# Designing an antibody against a bacterial ArsR-type protein

The target is a bacterial protein containing an ArsR-type helix-turn-helix domain, a fold commonly used to bind DNA.

Target sequence: MTQDTEKIFKALSDKNRLRILKMLEVRPLCGCELSHVLNIVHSAISRRLKILTEAGLITRNRDGSFILYSLNVGTNSPVASCQLGILRGWMNDDFQIIDDRKKLLTINRHQFSSAHSRSAN

The binder is an antibody Fv, with a heavy chain (HC) and a light chain (LC).

Starting design: VH: EVQLVESGGGLVQPGGSLRLSCAASGFTIYGFEMHWVRQAPGKGLEWVASINQFGGFKSYADSVKGRFTISADTSKNTAYLQMNSLRAEDTAVYYCARFPDDDSDNDDEDGDYWGQGTLVTVSS VL: DIQMTQSPSSLSASVGDRVTITCRASQSIDEELAWYQQKPGKAPKLLIYSAKKLASGVPSRFSGSRSGTDFTLTISSLQPEDFATYYCQQLDSWPLTFGQGTKVEIK

Co-folded model of the target and the binder:
Amino acid sequence: MTQDTEKIFKALSDKNRLRILKMLEVRPLCGCELSHVLNIVHSAISRRLKILTEAGLITRNRDGSFILYSLNVGTNSPVASCQLGILRGWMNDDFQIIDDRKKLLTINRHQFSSAHSRSAN
Amino acid sequence: EVQLVESGGGLVQPGGSLRLSCAASGFTIYGFEMHWVRQAPGKGLEWVASINQFGGFKSYADSVKGRFTISADTSKNTAYLQMNSLRAEDTAVYYCARFPDDDSDNDDEDGDYWGQGTLVTVSS
Amino acid sequence: DIQMTQSPSSLSASVGDRVTITCRASQSIDEELAWYQQKPGKAPKLLIYSAKKLASGVPSRFSGSRSGTDFTLTISSLQPEDFATYYCQQLDSWPLTFGQGTKVEIK
Repeated sequence: MTQDTEKIFKALSDKNRLRILKMLEVRPLCGCELSHVLNIVHSAISRRLKILTEAGLITRNRDGSFILYSLNVGTNSPVASCQLGILRGWMNDDFQIIDDRKKLLTINRHQFSSAHSRSAN
Repeated sequence: EVQLVESGGGLVQPGGSLRLSCAASGFTIYGFEMHWVRQAPGKGLEWVASINQFGGFKSYADSVKGRFTISADTSKNTAYLQMNSLRAEDTAVYYCARFPDDDSDNDDEDGDYWGQGTLVTVSS
Repeated sequence: DIQMTQSPSSLSASVGDRVTITCRASQSIDEELAWYQQKPGKAPKLLIYSAKKLASGVPSRFSGSRSGTDFTLTISSLQPEDFATYYCQQLDSWPLTFGQGTKVEIK
């Protein structure tokens, strides 16, 4: 098992990192949006996002005053690509995943911009 | 050089109110989460309330929701805990704290800081 | 809510002993766990943060480790000044929670 492969599976072995990936299937999100839906402390979200980024499962881009995270659908890693593809068909009937996605319908990243540092995401 | 100093504790009757203050020096509370933690005599630590670095998000332990309000005044570099409808079980030493956060930007953010505590006694 | 189950509730050990205290989270908190030492009449003092990172000024005999949702504080060679109560705290999810504490007594 290669070092990159181990890193990818370790990144997938956290319930909340899986929830993050499933939410990012819907749309790009900032750390504040993810923190709100997951009810997770800001620094803990930032650490989880770093783990997913270092595993090559997500990417980040600046969009105005926000940093947005997206699934790394253009990855050159066969393992990462395979896992992201499998996840699209997995857990879609899970109550928590459905509830997370419902919450995404009611939030707007601009609700957080004037009150929060975007760099922490 | 970093200090947190609690004040405002004392003896109060059940149903009464107190306002605790946490004056910070050596750092600016803007940009940091501030927390209140209490410890009843002879008991363990219990988280009470937190306010995020910009004041827009507040979280409370179930035991104090609806009775306690956390706030911060950045111009005075001070966090507050307004305690209403006090009960005997609220008797504790109250600490303000800044918890460790190794994902924060800039500055000296690696450690924790706790005040000395202020005693709140709720008794007839 | 995430419960932090700390064991043992107390222990007695001799100077020089290896001491291990465990903390189990009721669900994943990743590595968002801190260990504190508290002596009577004093505020808690940080020993370990992010599960494994030694806080500044803390002796190297203290270490932290993680296996899934099980977290361990180890004192490799107990010293007389280590007589205290130790707490874990999860810093991952609201509401924040502490373990119930472990009192370490020197024989």

The site centres on a helix carrying Ala44, Ser46, Arg47 and Arg48, and on the preceding loop, Asn39 to Val41. Residues marked HC or LC are the antibody's, and all others are the target's. Numbering is sequential along each chain.

Every structure and binding outcome here comes from computation, with no experiment behind it. Each trial is compared with the reference, the best design so far.

## Trial 1: leucine in place of HC Asp105, tyrosine in place of LC Asp92

HC Asp105 has no steady contact. LC Asp92 forms a salt bridge with Arg48 and a backbone hydrogen bond with Val41. What happens when both acids go?

Result: Predicted affinity decreases. HC Leu105 grazes Arg60, while LC Tyr92 keeps the backbone bond, packs against Ile40 and hydrogen-bonds to Asn16. The pose shifts, and losing salt bridges to Arg48 and, from LC Asp30, to Arg17 probably outweighs these gains.

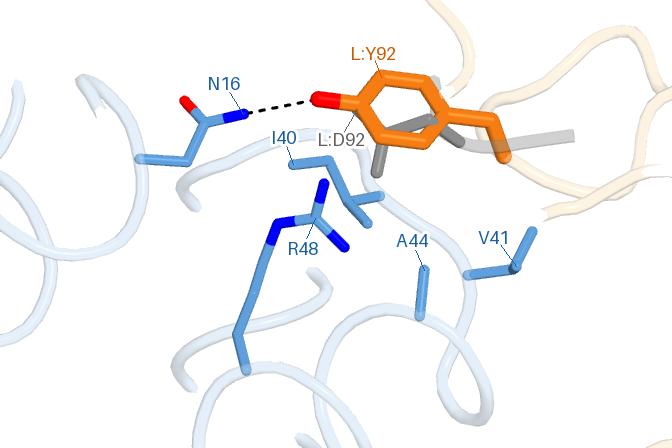
Tyrosine in place of LC Asp92 near Asn16, Ile40 and Arg48, with the old side chain gray, the new one orange and target residues blue. Dashes in these pictures mark polar contacts in a single prediction; the description keeps to bonds found in a majority of the models.

## Trial 2: alanine in place of LC Ser28, threonine in place of LC Leu91

LC Ser28 brushes Asp14, and LC Leu91 lightly touches Val41 and Ala44. How much do such faint contacts matter?

Result: Predicted affinity is essentially unchanged, despite a shifted pose. LC Ala28 has no steady partner, and LC Thr91 grazes Val41, Ala44 and Arg47. Neither original side chain seems to contribute much.

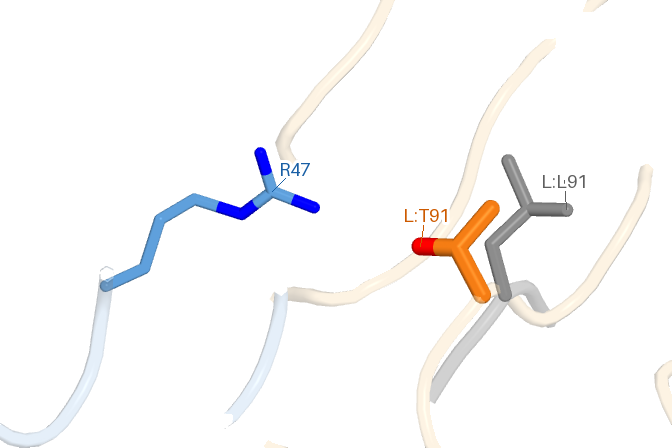
Threonine in place of LC Leu91, beside Arg47.

## Trial 3: isoleucine in place of HC Phe54, asparagine in place of LC Ser93

HC Phe54 packs against His116, and LC Ser93 skims Asn39, Ile40 and Val41. What comes of trading the ring and enlarging the polar residue?

Result: The design is predicted to bind about as well as the reference. HC Ile54 packs against Arg118 and makes a backbone hydrogen bond to Ser113, while LC Asn93 bonds to the Asn39 backbone. The new contacts may simply balance the old.

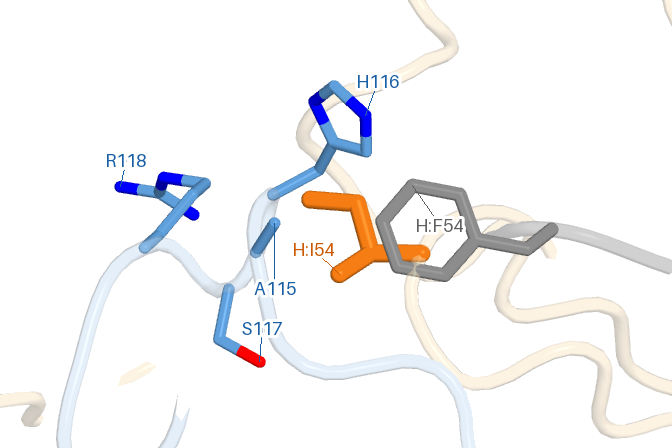
Isoleucine in place of HC Phe54, near His116 and Arg118.

## Trial 4: aspartate in place of LC Ser28, serine in place of LC Asp92, threonine in place of LC Ser93

Both serines touch the target only lightly, whereas LC Asp92 pairs with Arg48. Can the negative charge move to another loop?

Result: These mutations are predicted to weaken binding greatly, and no reliable pose emerges. Removing the partner of Arg48 while adding an acid near Asp14 could be responsible, but there are no contacts to check.

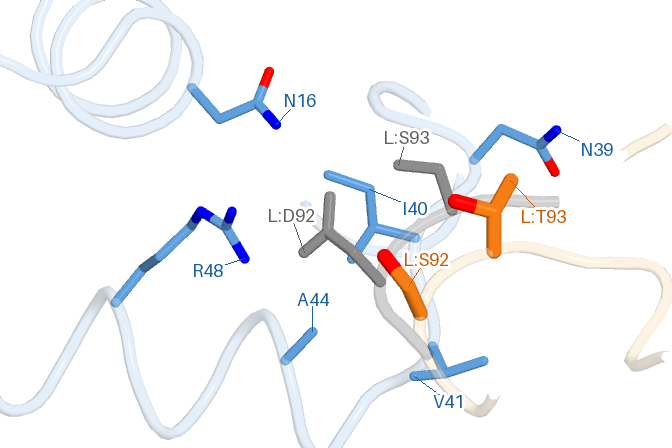
Serine in place of LC Asp92 and threonine in place of LC Ser93, with Asn39, Val41 and Arg48.

## Trial 5: methionine in place of LC Ile29, lysine in place of LC Ser93

LC Ile29 just reaches Arg48, and LC Ser93 lies along the Asn39 loop. How do longer side chains fare here?

Result: Predicted affinity decreases sharply, again without a trustworthy pose. Lysine may be unwelcome near an arginine-rich site, or methionine may disturb its own loop.

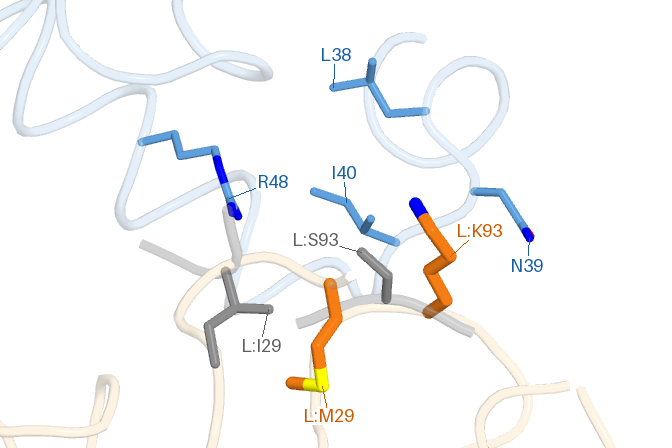
Lysine in place of LC Ser93 and methionine in place of LC Ile29, with Asn39, Ile40 and Arg48.

## Trial 6: methionine in place of HC Asp102, phenylalanine in place of LC Asp92, valine in place of LC Ser93

The aspartates pair with Arg47 and Arg48 respectively, and LC Ser93 skims the target loop. Can hydrophobic packing stand in for charge?

Result: The design is predicted to bind more weakly. LC Phe92 packs against Ile40, but HC Met102 and LC Val93 make only glancing contact. In the shifted pose LC Glu32 picks up Arg48, apparently too little to repay both mutated salt bridges and the lost link from LC Asp30 to Arg17.

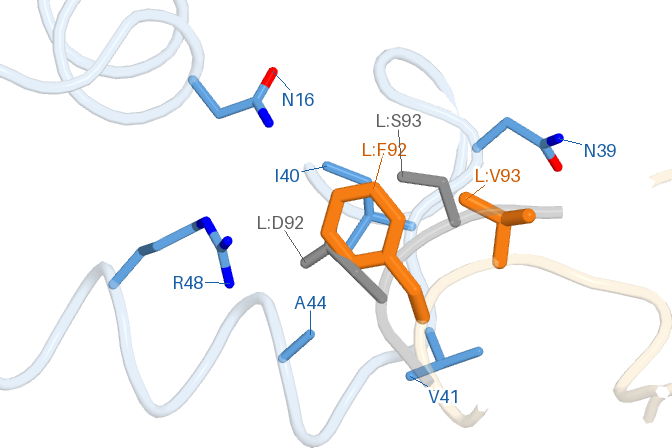
Phenylalanine in place of LC Asp92 and valine in place of LC Ser93, near Ile40, Val41 and Arg48.

## Trial 7: glutamine in place of HC Asp103, tyrosine in place of HC Asp105

HC Asp103 packs against Ser46 and Arg47, while HC Asp105 has no steady partner. What are these two charges worth?

Result: Predicted affinity holds about level. HC Gln103 loses steady contact, and HC Tyr105 packs against Arg60. Neither acid had formed a salt bridge, which may explain the tolerance.

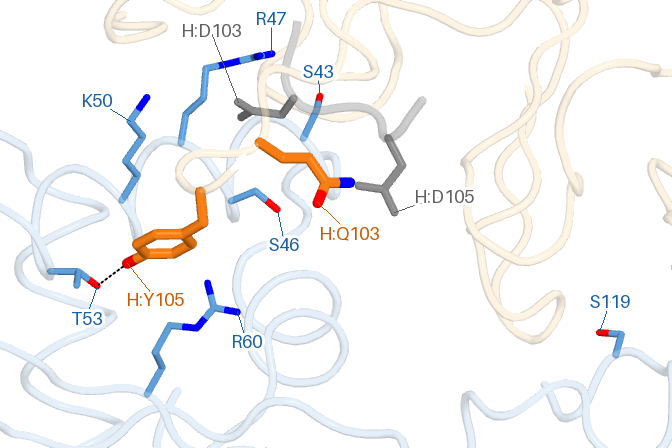
Glutamine in place of HC Asp103 and tyrosine in place of HC Asp105, with Ser46, Arg47 and Arg60.

## Trial 8: valine in place of HC Asn52, isoleucine in place of LC Ser28

HC Asn52 makes no steady contact, and LC Ser28 only brushes Asp14. What do branched hydrophobic residues do at these margins?

Result: The pair is predicted to weaken binding. HC Val52 packs against His42, and LC Ile28 finds no steady partner. The contacts do not explain the decline.

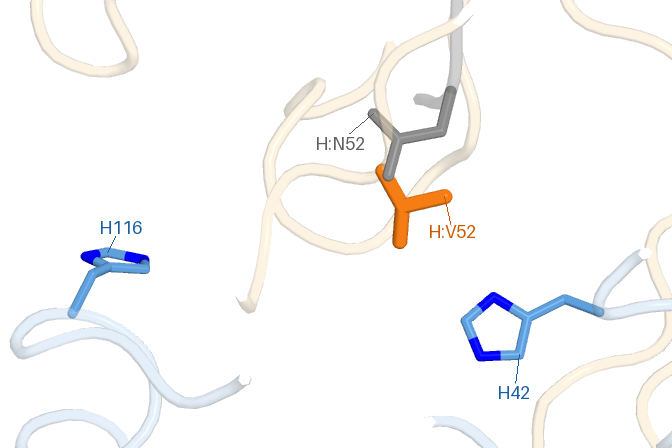
Valine in place of HC Asn52, near His42 and His116.

## Trial 9: tyrosine in place of HC Gly55, aspartate in place of HC Ser104, glycine in place of HC Asp105

None of these three residues touches the target steadily. Does changing them register?

Result: Predicted affinity increases, and this design becomes the reference. HC Tyr55 packs against Cys32 and His42, while HC Asp104 and HC Gly105 graze Lys50. The ring plausibly covers surface that glycine could not reach, though its effect is not isolated.

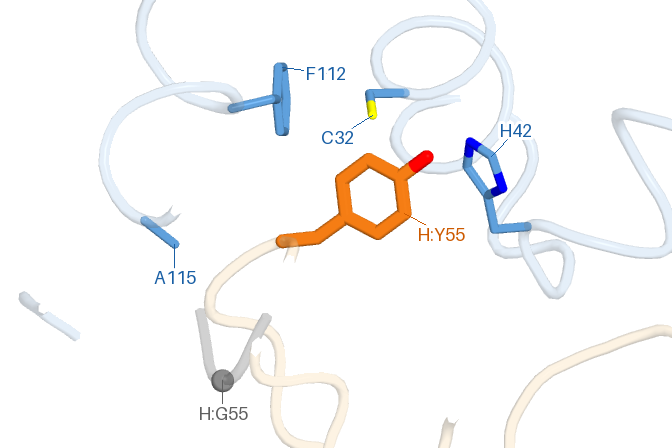
Tyrosine in place of HC Gly55 near Cys32 and His42, with the old binder laid onto the new pose.

## Trial 10: lysine in place of HC Phe54, tyrosine in place of HC Asp101

In the new reference, HC Phe54 packs against His116 and HC Asp101 forms a salt bridge with Arg47. What follows from replacing both?

Result: The mutations are predicted to strengthen binding, and both are carried forward. HC Lys54 packs against Ser119, and HC Tyr101 against Arg47. The pose shifts, adding backbone hydrogen bonds from HC Asp103 to His42 and HC Gly105 to Arg47, while HC Asp102 loses its bond to Arg47. A better-seated loop may outweigh the lost salt bridge.

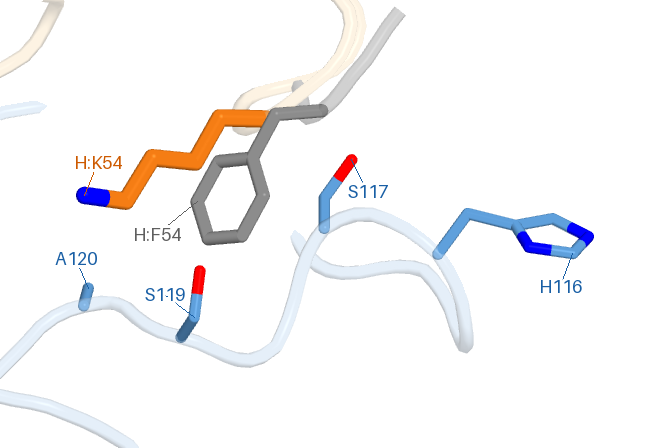
Lysine in place of HC Phe54, near His116 and Ser119.

## Trial 11: asparagine in place of HC Gly56, isoleucine in place of LC Ser93

HC Gly56 just touches Ser117, and LC Ser93 still skims the Asn39 loop. What does extra bulk do here?

Result: This design is predicted to bind more tightly and becomes the reference. HC Asn56 packs against Ser114, while LC Ile93 remains a light contact. In the shifted pose, HC Asp102 gains backbone hydrogen bonds to Ser43 and Ser46, although the previous trial's new backbone bonds and HC Tyr101 packing disappear. The benefit may therefore be partly indirect.

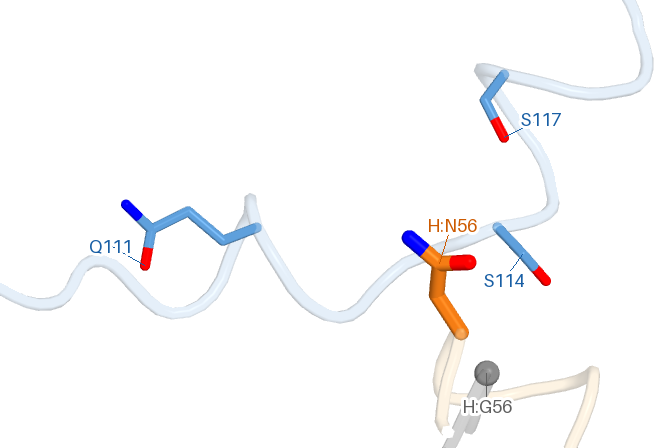
Asparagine in place of HC Gly56, with Gln111, Ser114 and Ser117.

## Trial 12: alanine in place of HC Tyr55, serine in place of HC Asp102, tyrosine in place of LC Asp92

HC Tyr55 covers Cys32 and His42, HC Asp102 rests on Ser43, Ser46 and Arg47, and LC Asp92 pairs with Arg48. How does the interface respond?

Result: Predicted affinity decreases steeply. HC Ala55 keeps only Cys32, HC Ser102 barely reaches Ser43, and the shifted pose costs HC Asp104 its hold on Ser46, Arg60 and Ile67. LC Tyr92 packs against Ile40 and Arg48, but probably cannot offset so many losses.

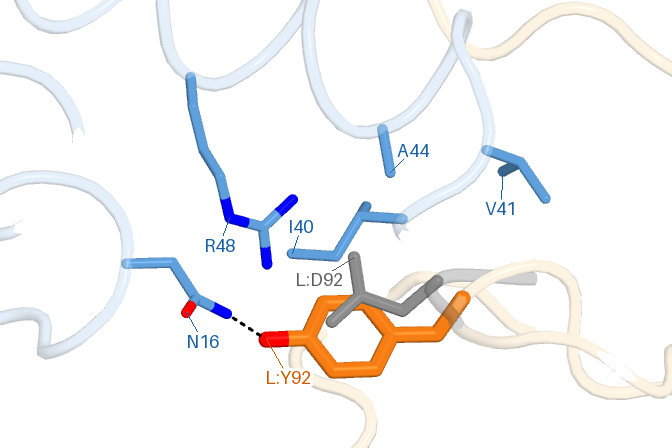
Tyrosine in place of LC Asp92, near Asn16, Ile40 and Arg48.

## Trial 13: glutamine in place of HC Asp103, aspartate in place of LC Glu32, tyrosine in place of LC Leu91

HC Asp103 now hydrogen-bonds to His42. LC Glu32 packs against Ala44 and pairs with Arg47, and LC Leu91 grazes Val41 and Ala44. Does a shorter acid do the same job?

Result: The design is predicted to bind far more weakly. LC Asp32 pairs with both Arg47 and Arg48 but loses the packing, while HC Gln103 and LC Tyr91 make only faint contact. The pose shifts and HC Asp102 loses its bonds to Ser43 and Ser46, suggesting that charge pairing alone is insufficient.

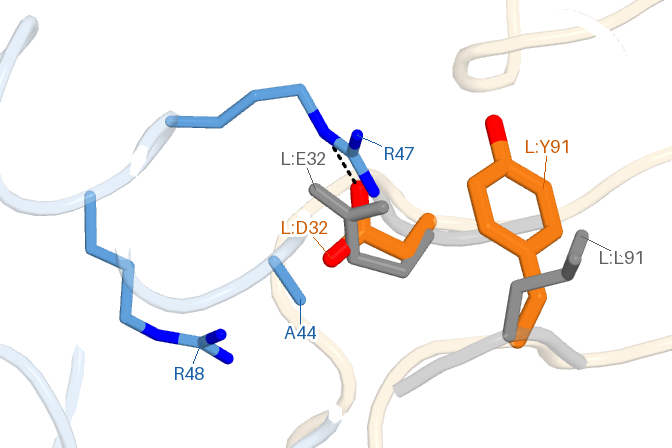
Aspartate in place of LC Glu32 and tyrosine in place of LC Leu91, with Ala44, Arg47 and Arg48.

## Trial 14: leucine in place of LC Asp92, asparagine in place of LC Ile93

LC Asp92 holds Arg48 and Val41, and LC Ile93 lightly touches the target loop. What if the polar and hydrophobic positions swap?

Result: The swap is predicted to weaken binding substantially. LC Leu92 packs against Ile40, and LC Asn93 bonds to the Asn39 backbone. New salt bridges form elsewhere, but the shifted pose breaks heavy-chain hydrogen bonds to His42, Ser43 and Ser46. LC Asp92 may help position both chains.

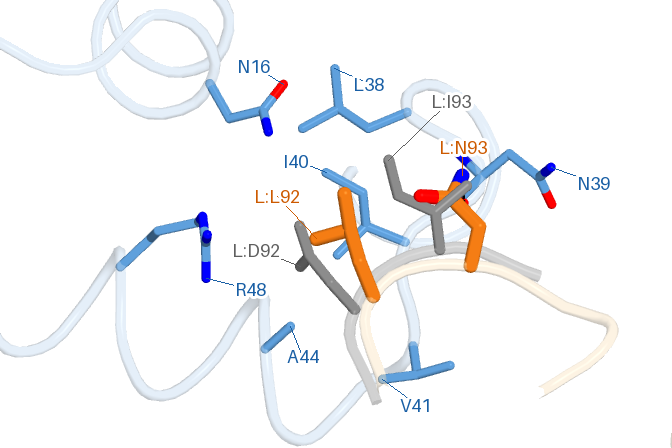
Leucine in place of LC Asp92 and asparagine in place of LC Ile93, near Asn39, Ile40 and Arg48.

## Trial 15: lysine in place of LC Ile29, leucine in place of both LC Asp92 and LC Ile93

LC Ile29 grazes Arg48, LC Asp92 pairs with it, and LC Ile93 skims Ile40 and its neighbours. How do two leucines and a positive charge fare?

Result: A large decrease in affinity is predicted. Both leucines pack against Ile40, and LC Lys29 has no steady partner. LC Glu32 picks up Arg48, but losing the original salt bridge and heavy-chain bonds to His42 and Ser43 probably costs more.

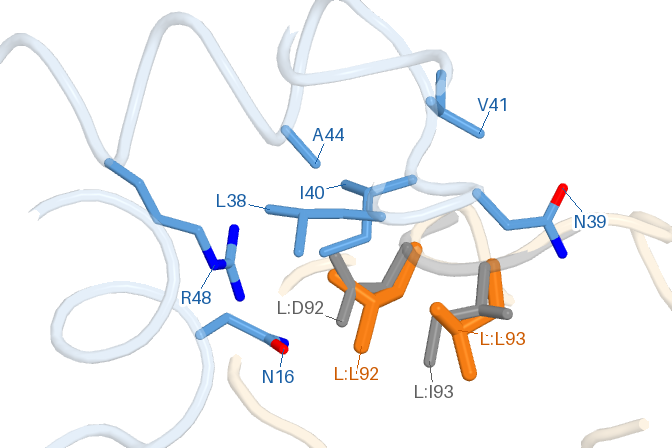
Leucine in place of both LC Asp92 and LC Ile93, near Ile40, Val41 and Arg48.

## Trial 16: valine in place of both LC Leu91 and LC Asp92

LC Leu91 lightly touches Val41 and Ala44, while LC Asp92 binds Arg48 and the Val41 backbone. Do compact hydrophobic residues suit this spot?

Result: The design is predicted to bind much more weakly. LC Val91 keeps the light contacts, and LC Val92 keeps the backbone bond and packs against Ala44. The missing salt bridge is the likely cause, along with HC Asp102 losing contacts with Ser43, Ser46 and Arg47.

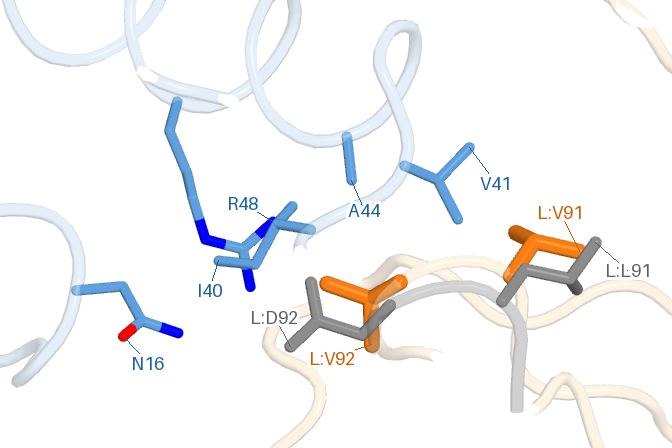
Valine in place of both LC Leu91 and LC Asp92, near Val41, Ala44 and Arg48.

## What the target wants from a binder

The best design comes from trial 11 and is predicted to bind far more tightly than the start, with a confidently modelled interface. It carries HC Lys54, Tyr55, Asn56, Tyr101, Asp104 and Gly105 on the heavy chain, and LC Ile93 on the light.

Final design: VH: EVQLVESGGGLVQPGGSLRLSCAASGFTIYGFEMHWVRQAPGKGLEWVASINQKYNFKSYADSVKGRFTISADTSKNTAYLQMNSLRAEDTAVYYCARFPYDDDGNDDEDGDYWGQGTLVTVSS VL: DIQMTQSPSSLSASVGDRVTITCRASQSIDEELAWYQQKPGKAPKLLIYSAKKLASGVPSRFSGSRSGTDFTLTISSLQPEDFATYYCQQLDIWPLTFGQGTKVEIK

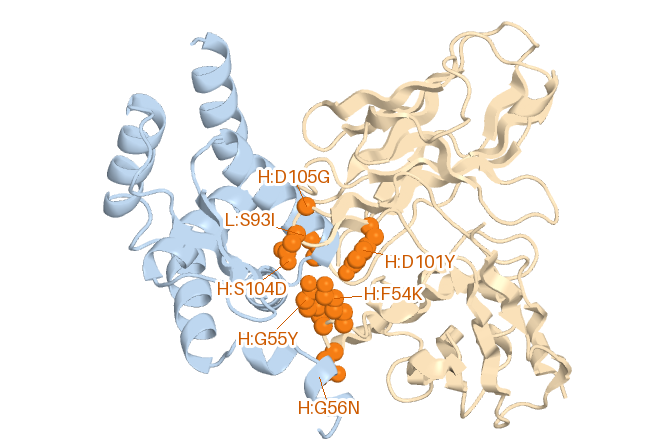
The whole final complex, with the target pale blue, the binder pale orange and side chains that differ from the start as orange spheres.

The predictions favor light-chain acids facing the arginines: LC Asp30 at Arg17 and Arg48, LC Glu32 at Arg47, and LC Asp92 at Arg48. Beside them, LC Trp94 packs against Asn39 and Val41, though it is never varied.

On the heavy chain, they favor an aromatic HC Tyr55 over Cys32 and His42, and a polar HC Asn56 against Ser114. HC Asp102, HC Asp103 and HC Asp104 spread hydrogen bonds across His42, Ser43, Ser46, Arg60 and Tyr69, several involving backbone atoms, so loop placement probably matters alongside charge.

Above all, the predictions argue against replacing LC Asp92: every design that does so loses predicted affinity, even with added packing on Ile40. They also disfavor changing LC Ile29, shortening LC Glu32 or disturbing HC Asp102. Because the mutations always come in groups, each of these preferences remains an inference.